The target was nitrogen regulatory protein P-II from Alphaproteobacteria.

Target sequence: MTDTGYRKIEILLDAPLVPRLVDIARQAGITGYTIFPTLGGAGQGGLWSEDLVAGADTKVLFWTVVSLDKAAALQDAVEPLLTAYGMVWVATAADVLRPGRF

Starting antibody Fv, numbered sequentially along each chain: VH: QVQLQESGPGLVKPSETLSLTCTVSGGSISNDRNFWGWIRQPPGKGLEWIGSIFYGGIASYNPSLKSRVTISVDTSKNQFSLKMNSMTAADTAVYYCARGDYVLVVSSSNPFSDYFDYWGQGTLVTVSS VL: QSALTQPPSVSGAPGQRVAISCTGSSAKVGAGFIAHWYQQLPRTAPKLLIYGNDKRPSGVPDRFSGSQSGTSASLVITGLQPEDEADYFCQSFLFSTREFVFGTGTKVTVL

Structure prediction before any mutation:
């Protein structure tokens, strides 16, 4: 019985969507996460920056490390939003030093 | 249960600024899910959305009113407010404040949709000299 | 904001079925829009009746139902009762601009 693992999940999204993503994450059983502001960047929709007058909305990074079953639940809930709202989802395998915390 | 109550003057002179406040009870204005809106209804006519204030103090306004409307939140008083400049007789209406919520409909090409689940009783504002 | 069009009035006898249409008529409110519905009794504030096309909040009788297909949404009242005499408004939301659009409103008269 050793097939437990963790995923680091990073979601880049428009700042106004943050409360809705947090609500979705709570429904998936995720209570620990961090929201990182961003200074700016570039993507298919053009440039964006918190200081730009034109062109793009402010984006933030939602960051969490969770068990595989919570990661799957979050992925299922977020998948239909990726195209509609231009979210970027990245999940990577994670080695955690204190696995009982997740 | 959440309750909303509008307060402010019932009579405003032409060219003056309307200032209304909505007091929220039975819930926190600072919660992560809800947003807060102002809607008006001229006598005998339909509903017109004025504006809403969302997470982080971000406001959105009806394009036809945007140049003269400001919505703000006072979290310490559990209130949000409407300021509308340059009032005219055409602005005579019942003004409602309302709590907003959203729903996710995964089959839609735009899955999030927003609506107002609780409304204040409304306050009549008459613009008259 | 006339992007959502409703008939000005509909009527029915007690016990009958009435339907109220809400039709998107601009590029902003196109096929597959999500509709919400409000009931406004005479001289009262609007009250949420249906949200997310077809969902009823707690306390709304099941004789009220909603649907959406194509460019049109529908509110159906079965078993029409005298207390259903009211104005009914649909509403949609344009997420890209964060704008709310109310329908033109329908007066339901119970004969």
């Amino acid at each position: 019985m050793t097939d437990t693992g963790y995923r680091k999940i990073e979601i880049l999204l428009d700042a106004p969507l943050v409360p809705r993503l947090v609500d979705i994450a709570r429904q998936a059983g995720i209570t620990g996460y961090t929201i990182f502001p961003t200074l700016g960047g570039a993507g298919q929709g053009g440039l964006w920056s918190e200081d730009l007058v034109a062109g793009a909305d402010t984006k933030v990074l939602f960051w969490t490390v969770v068990s595989l079953d919570k990661a799957a639940a979050l992925q299922d809930a977020v998948e239909p939003l990726l195209t509609a709202y231009g979210m970027v989802w990245v999940a990577t395998a994670a080695d955690v030093l204190r696995p009982g915390r997740f | 249960q959440v309750q909303l109550q509008e307060s402010g003057p019932g009579l405003v002179k032409p060219s003056e600024t309307l200032s209304l406040t909505c007091t929220v009870s039975g819930g926190s204005i600072s919660n992560d899910r809800n947003f807060w809106g102002w809607i008006r209804q001229p006598p005998g006519k339909g509903l017109e959305w004025i504006g809403s204030i969302f997470y982080g103090g971000i406001a959105s306004y009806n394009p036809s009113l945007k140049s003269r409307v400001t919505i703000s939140v006072d979290t310490s008083k559990n209130q949000f407010s409407l300021k509308m400049n340059s009032m005219t007789a055409a602005d005579t209406a019942v003004y409602y404040c309302a709590r907003g919520d959203y729903v996710l409909v995964v089959s839609s090409s735009n899955p999030f949709s927003d609506y107002f689940d609780y409304w204040g009783q409304g306050t009549l504002v008459t613009v008259s000299s | 904001q006339s992007a959502l069009t409703q008939p000005p009035s509909v009527s029915g006898a007690p016990g009958q079925r009435v339907a109220i249409s809400c039709t998107g008529s601009s590029a902003k409110v196109g096929a597959g829009f999500i509709a919400h519905w409000y009931q406004q009794l005479p001289r009262t504030a609007p009250k949420l009746l249906i949200y997310g096309n077809d969902k009823r909040p707690s306390g709304v009788p099941d004789r009220f139902s909603g649907s959406q297909s194509g460019t049109s949404a529908s509110l159906v009242i079965t078993g029409l009762q005298p207390e259903d005499e009211a104005d009914y408004f649909c509403q949609s939301f344009l997420f890209s601009t964060r704008e709310f659009v109310f329908g033109t409103g329908t007066k339901v008269t119970v004969l």

Nothing was measured in the laboratory, and all structures and effects on binding are a model's predictions.

The first variant, heavy I58A/L104I/D114W, gave a large predicted loss against the starting baseline. Heavy Ile58 and Leu104 had only grazed the target, whereas Asp114 in CDR-H3 had formed a salt bridge with target Arg20. The variant could not be placed reliably. Losing that charge pair was a plausible cause, though it was not tested alone.

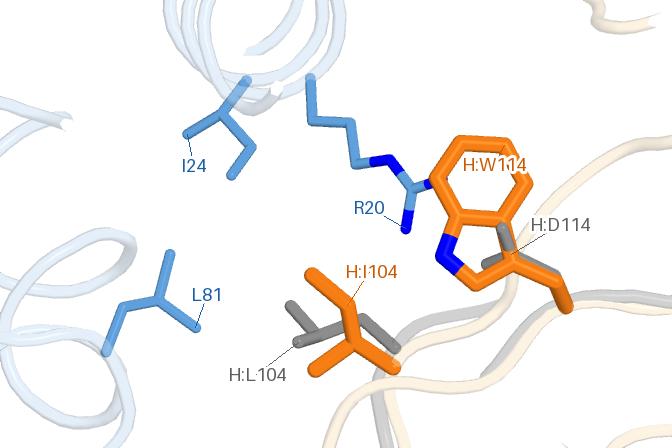
Heavy L104I/D114W overlaid on the earlier pose near target Arg20, Ile24 and Leu81, with old side chains gray, new ones orange and target residues blue. Each close-up shows one of several predicted models, with close polar atoms joined by dashes; only those that persist from model to model count as bonds in the text.

With heavy F35D/Y55N and light F95D, predicted binding was weaker. Heavy Phe35 had brushed target Arg20, heavy Tyr55 had rested against Val18 and Pro19, and light Phe95 had covered Leu17 and Tyr85. No dependable pose emerged, perhaps because small polar groups were poor replacements for rings on this largely nonpolar surface.

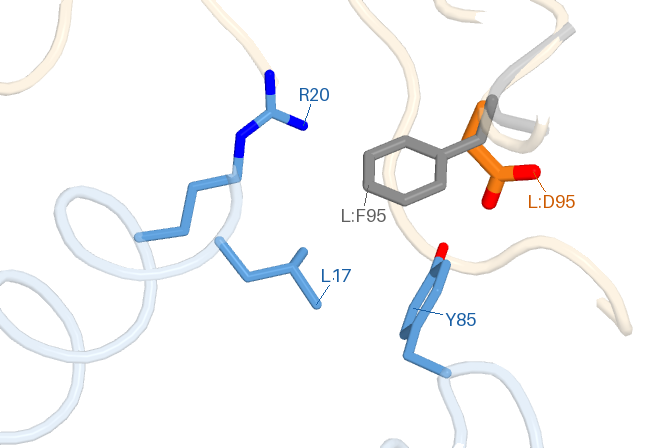
Light F95D overlaid on the earlier pose, with target Leu17, Arg20 and Tyr85.

Light F95W left predicted binding essentially unchanged and was not kept. The larger CDR-L3 ring retained target Leu17 and Tyr85 and also reached Pro16 and Arg20. There appeared to be room for it, but the added contact brought no advantage.

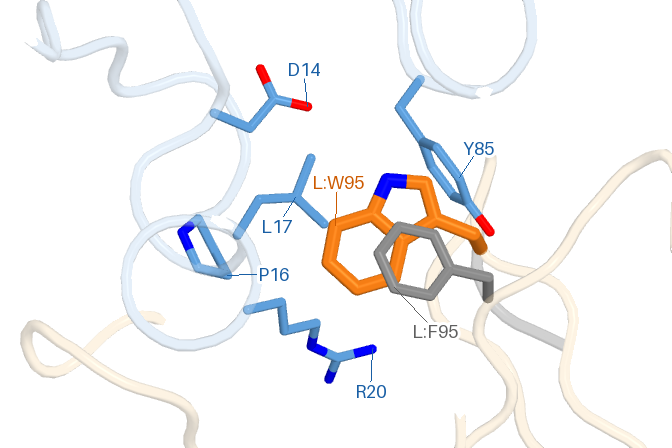
Light F95W among target Pro16, Leu17, Arg20 and Tyr85.

Heavy S109T was superior by the score and became the baseline. This CDR-H3 residue traded a glancing contact with target Ala84 for one with Pro80. Meanwhile, heavy Pro111 gained packing against target Pro80, and light Phe95 against target Ala84. The added methyl group may have acted indirectly, by changing how the loops sat.

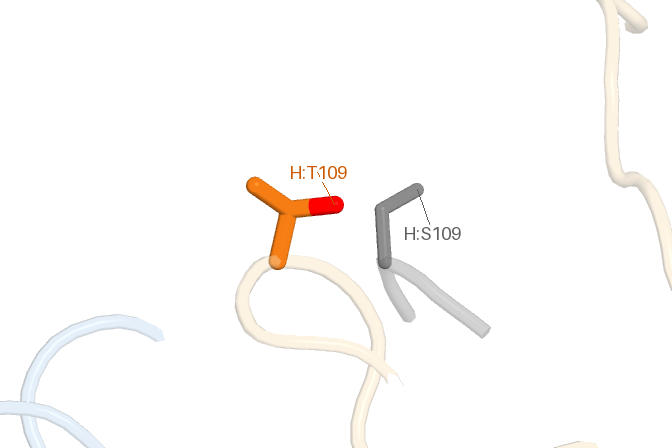
Heavy S109T, with the old binder overlaid on the new pose.

Heavy G56Q made predicted binding much weaker. The CDR-H2 glycine had lain at the edge of contact with target Pro16, Ala56 and Asp57, and the variant had no trustworthy pose. Glutamine adds bulk and restricts the backbone, but the contacts did not establish a cause.

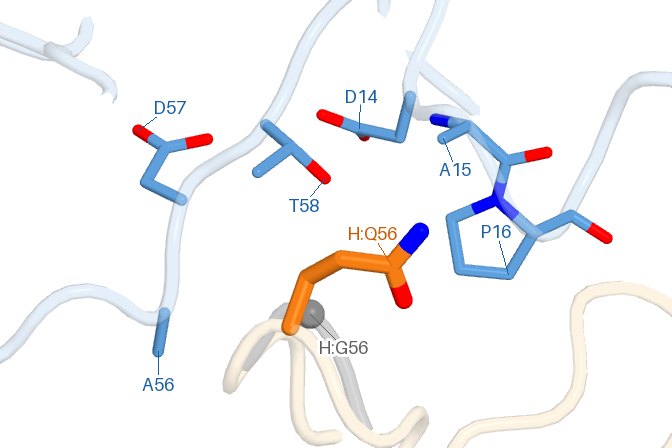
Heavy G56Q overlaid on the earlier pose near target Pro16, Ala56 and Asp57.

Heavy T109M/F112W with light R98E was inferior by the score. Heavy Met109 stayed peripheral, while Trp112 kept target Arg20, Ile24 and Leu81 and added a hydrogen bond to Tyr85. Light Glu98 lost the arginine's hydrogen bond to the target Ala84 backbone. Heavy Leu104 gained target Ile24, but heavy Phe54 and Tyr55 lost Leu17 and Pro16, respectively. The losses may have outweighed the additions.

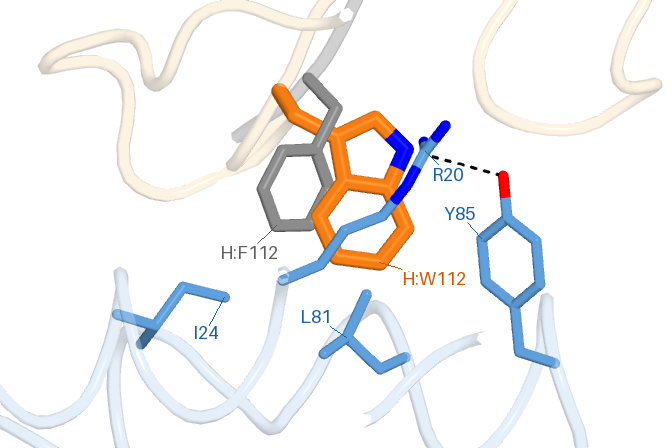
Heavy F112W beside target Arg20, Ile24, Leu81 and Tyr85.

Heavy D32G scored about level with the baseline, which stayed in place. Both residues only skimmed target Pro16 and Pro19, and light Phe95 lost its packing against target Ala84. The CDR-H1 carboxylate, paired with target Arg26 in the starting model, seemed dispensable in this pose.

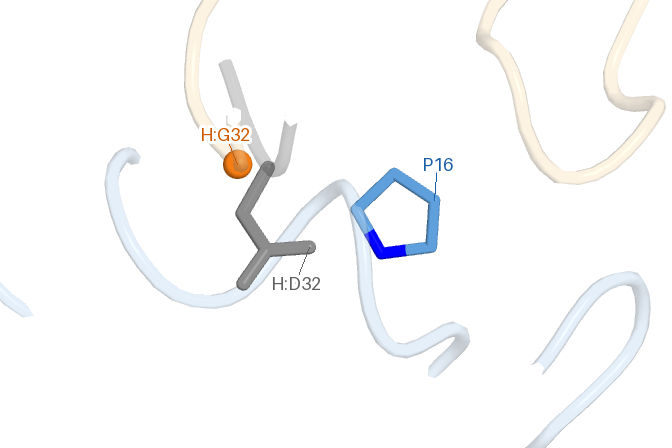
Heavy D32G near target Pro16.

Heavy G56Q/S108R with light T97S produced a predicted gain, and all three were carried forward. Heavy Gln56 now lay against target Pro16, while heavy Phe54 and Tyr55 gave up their packing on target Leu17 and Pro16. Heavy Arg108 just reached target Asp76 and Pro80, and light residue 97 still made no steady contact. Since G56Q alone had been a large predicted loss, its effect apparently depended on one or both accompanying substitutions.

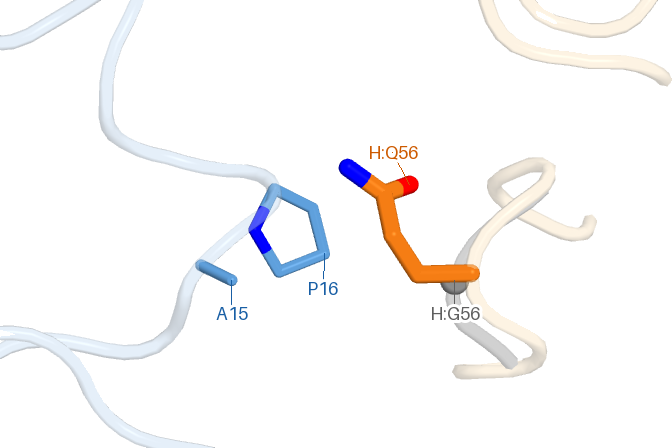
Heavy G56Q near target Ala15 and Pro16, with the old binder overlaid on the new pose.

For heavy F112S with light F95Y/R98I, predicted binding was far weaker. Heavy Phe112 had contacted target Arg20, Leu81 and Tyr85, light Phe95 had covered Pro80, Leu81, Ala84 and Tyr85, and light Arg98 had hydrogen-bonded to the Ala84 backbone. The model found no convincing placement, possibly because these neighbors of target Tyr85 all changed at once.

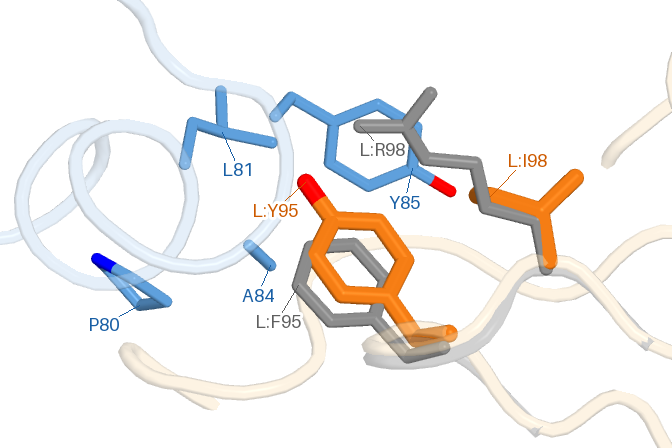
Light F95Y/R98I overlaid on the earlier pose, with target Pro80, Leu81, Ala84 and Tyr85.

Heavy Y102W/F112M with light R98Y was markedly inferior by the score. In an altered pose, heavy Trp102 still met target Arg20 and Asp23 but lacked the tyrosine's hydrogen bonds to Asp23 and the Pro19 backbone. Heavy Met112 kept the phenylalanine's partners, while light Tyr98 left target Ala84 and Tyr85 for Asp14, Pro16 and Leu17. New hydrogen bonds from both apparently did not compensate.

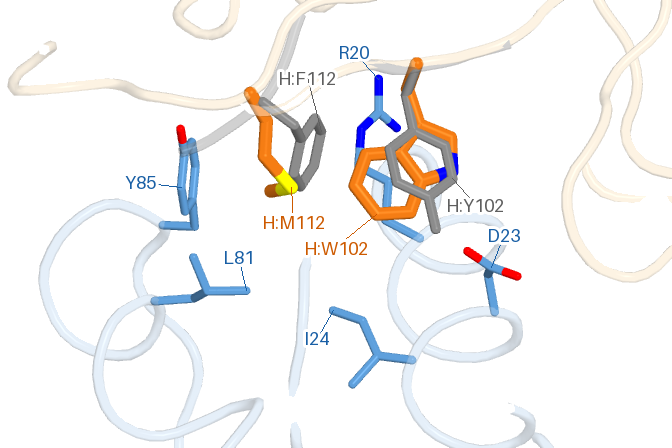
Heavy Y102W/F112M near target Arg20, Asp23, Leu81 and Tyr85, with the old binder overlaid on the new pose.

Heavy R33A/F35Y/Y102N brought a large predicted loss. Heavy Phe35 had been marginal, but Arg33 had formed a salt bridge with target Asp23, to which heavy Tyr102 also hydrogen-bonded. No reliable pose remained, and shortening both of that aspartate's partners was a likely reason.

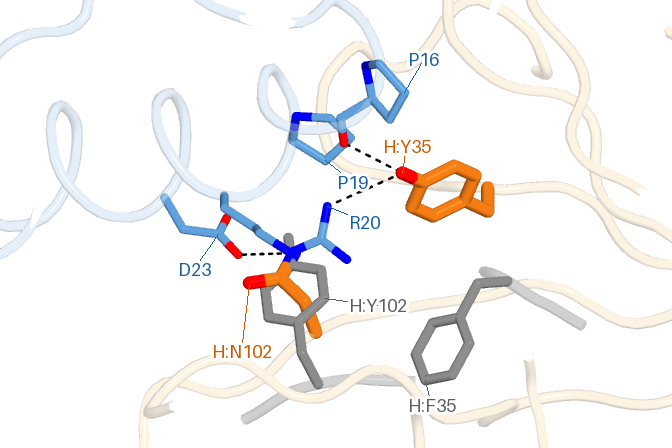
Heavy F35Y/Y102N with target Pro16, Pro19, Arg20 and Asp23.

Heavy F35V/I58F/T109A weakened predicted binding. The pose changed, and heavy Phe58 lay on target Val18 and Pro19, whereas the isoleucine had met Asp14, Pro16 and Ala56. Heavy Val35 had no steady contact, and Ala109 only grazed target Ala84. The bulkier CDR-H2 residue may have moved the binder, though its effect was not isolated.

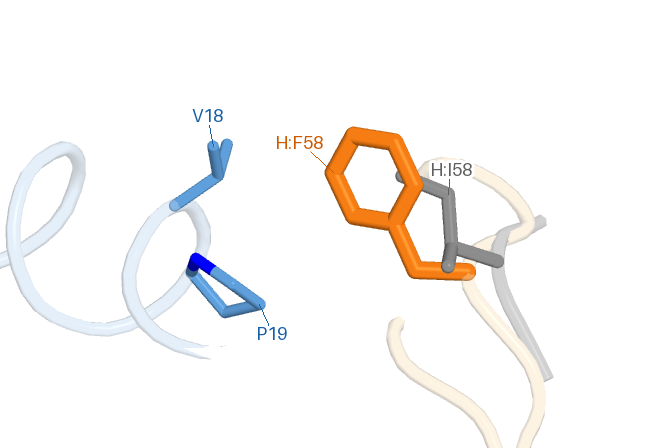
Heavy I58F near target Val18 and Pro19, with the old binder overlaid on the new pose.

Light F95Y alone was inferior by the score. Phenylalanine had packed against target Pro80, Leu81, Ala84 and Tyr85, with a backbone hydrogen bond to Tyr85, but tyrosine retained only Pro80. A hydroxyl is costly to bury without a partner and probably suited this nonpolar patch poorly.

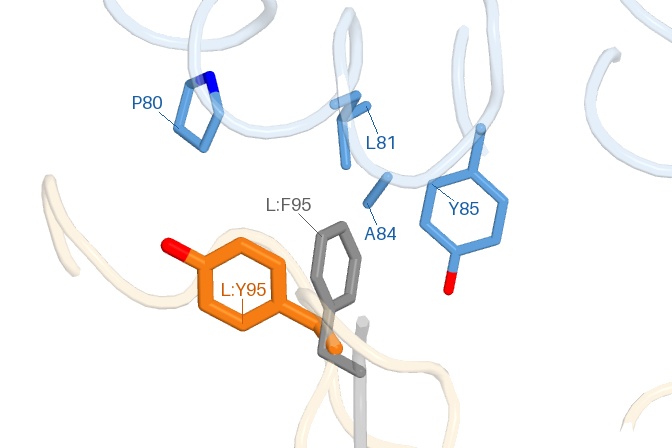
Light F95Y beside target Pro80, Leu81, Ala84 and Tyr85.

Heavy L104Y/R108H/P111R led to a predicted loss. Heavy Tyr104 kept target Ile24 and Gln27 but lost Asp23, and heavy His108 made no steady contact. Heavy Pro111 had sat against target Pro80 and Leu81, whereas arginine merely brushed Ala77. Although heavy Phe112 gained target Ile24, exchanging a compact, rigid proline for a long charged residue may have loosened the fit.

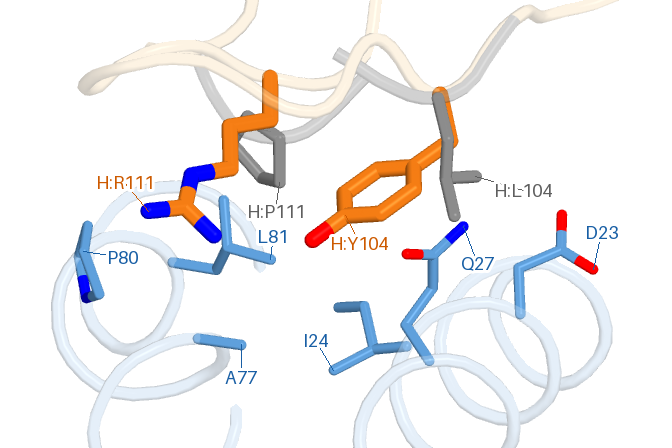
Heavy L104Y/P111R with target Asp23, Ile24, Gln27, Ala77, Pro80 and Leu81.

With heavy D101G/T109S and light I34V, predicted binding was stronger, and the variant became the baseline. Heavy residue 101 and light residue 34 had no steady target contact before or after, and heavy residue 109 still grazed Pro80. Heavy Arg33 gained packing against target Pro19, and heavy Pro111 against Ile24, suggesting an indirect adjustment of the loops. The threonine adopted earlier was evidently not essential in this setting.

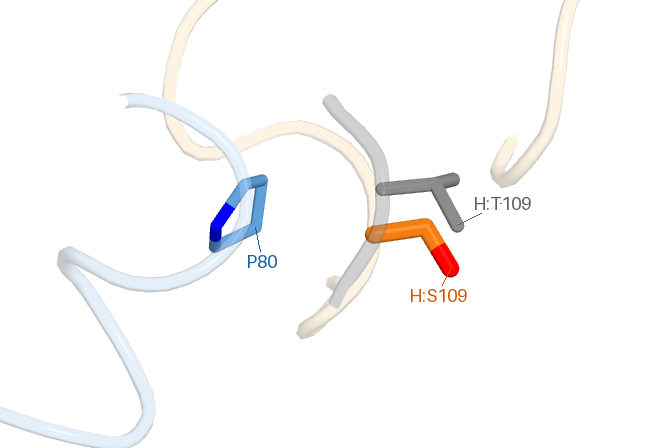
Heavy T109S near target Pro80.

Heavy Y102R caused a large predicted loss. Tyrosine had packed against target Arg20 and Asp23 while hydrogen-bonding to Asp23 and the Pro19 backbone, and the variant could not be placed with confidence. Arginine might have paired with target Asp23, but losing the ring and adding positive charge near Arg20 probably mattered more.

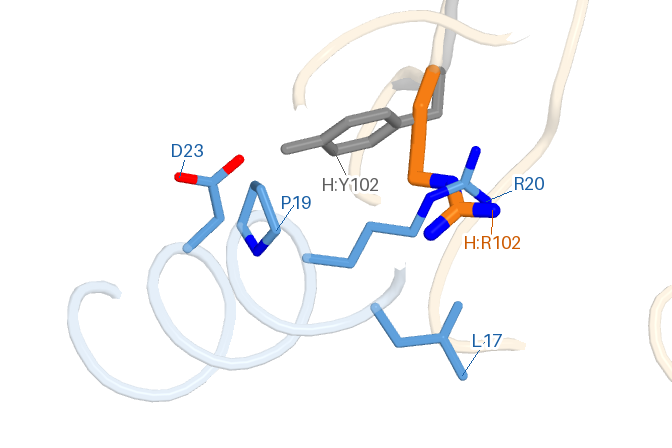
Heavy Y102R overlaid on the earlier pose, with target Leu17, Pro19, Arg20 and Asp23.

The best design overall carried heavy G56Q/D101G/S108R and light I34V/T97S, with heavy residue 109 back at serine. It was far superior to the start by the score, and its interface was predicted with moderate confidence.

Final sequence: VH: QVQLQESGPGLVKPSETLSLTCTVSGGSISNDRNFWGWIRQPPGKGLEWIGSIFYQGIASYNPSLKSRVTISVDTSKNQFSLKMNSMTAADTAVYYCARGGYVLVVSRSNPFSDYFDYWGQGTLVTVSS VL: QSALTQPPSVSGAPGQRVAISCTGSSAKVGAGFVAHWYQQLPRTAPKLLIYGNDKRPSGVPDRFSGSQSGTSASLVITGLQPEDEADYFCQSFLFSSREFVFGTGTKVTVL

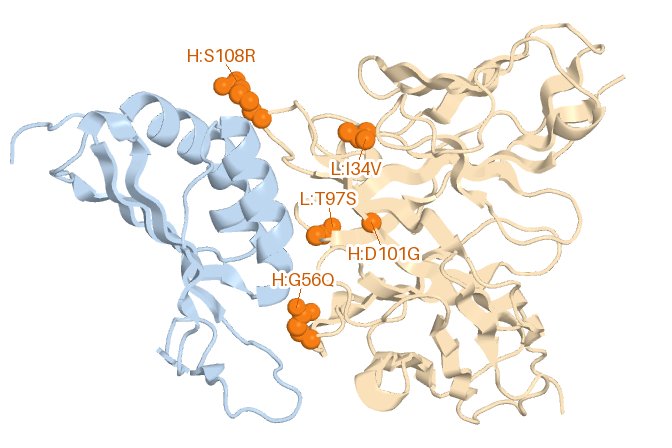
The final complex, with the target pale blue, the binder pale orange and side chains that differ from the start as orange spheres.

The predictions favored a binder that spanned two helical patches. Around target Pro19, Arg20 and Asp23, they favored complementary charges at heavy Arg33 and Asp114 and a hydrogen-bonding ring at heavy Tyr102, with heavy Leu104 against target Ile24 and Gln27. Around target Pro80, Leu81, Ala84 and Tyr85, they favored nonpolar rings at heavy Pro111, heavy Phe112 and light Phe95, flanked by light Arg98. Heavy Phe54, Gln56 and Ile58 completed the interface around target Pro16.

Single substitutions argued against arginine at heavy 102, tyrosine at light 95, and glutamine at heavy 56 without its accompanying changes. Combined variants suggested, less directly, avoiding the removal of either salt bridge or the placement of polar side chains on the nonpolar patch. The predicted gains came from changing residues with little or no prior contact while leaving the central side chains intact.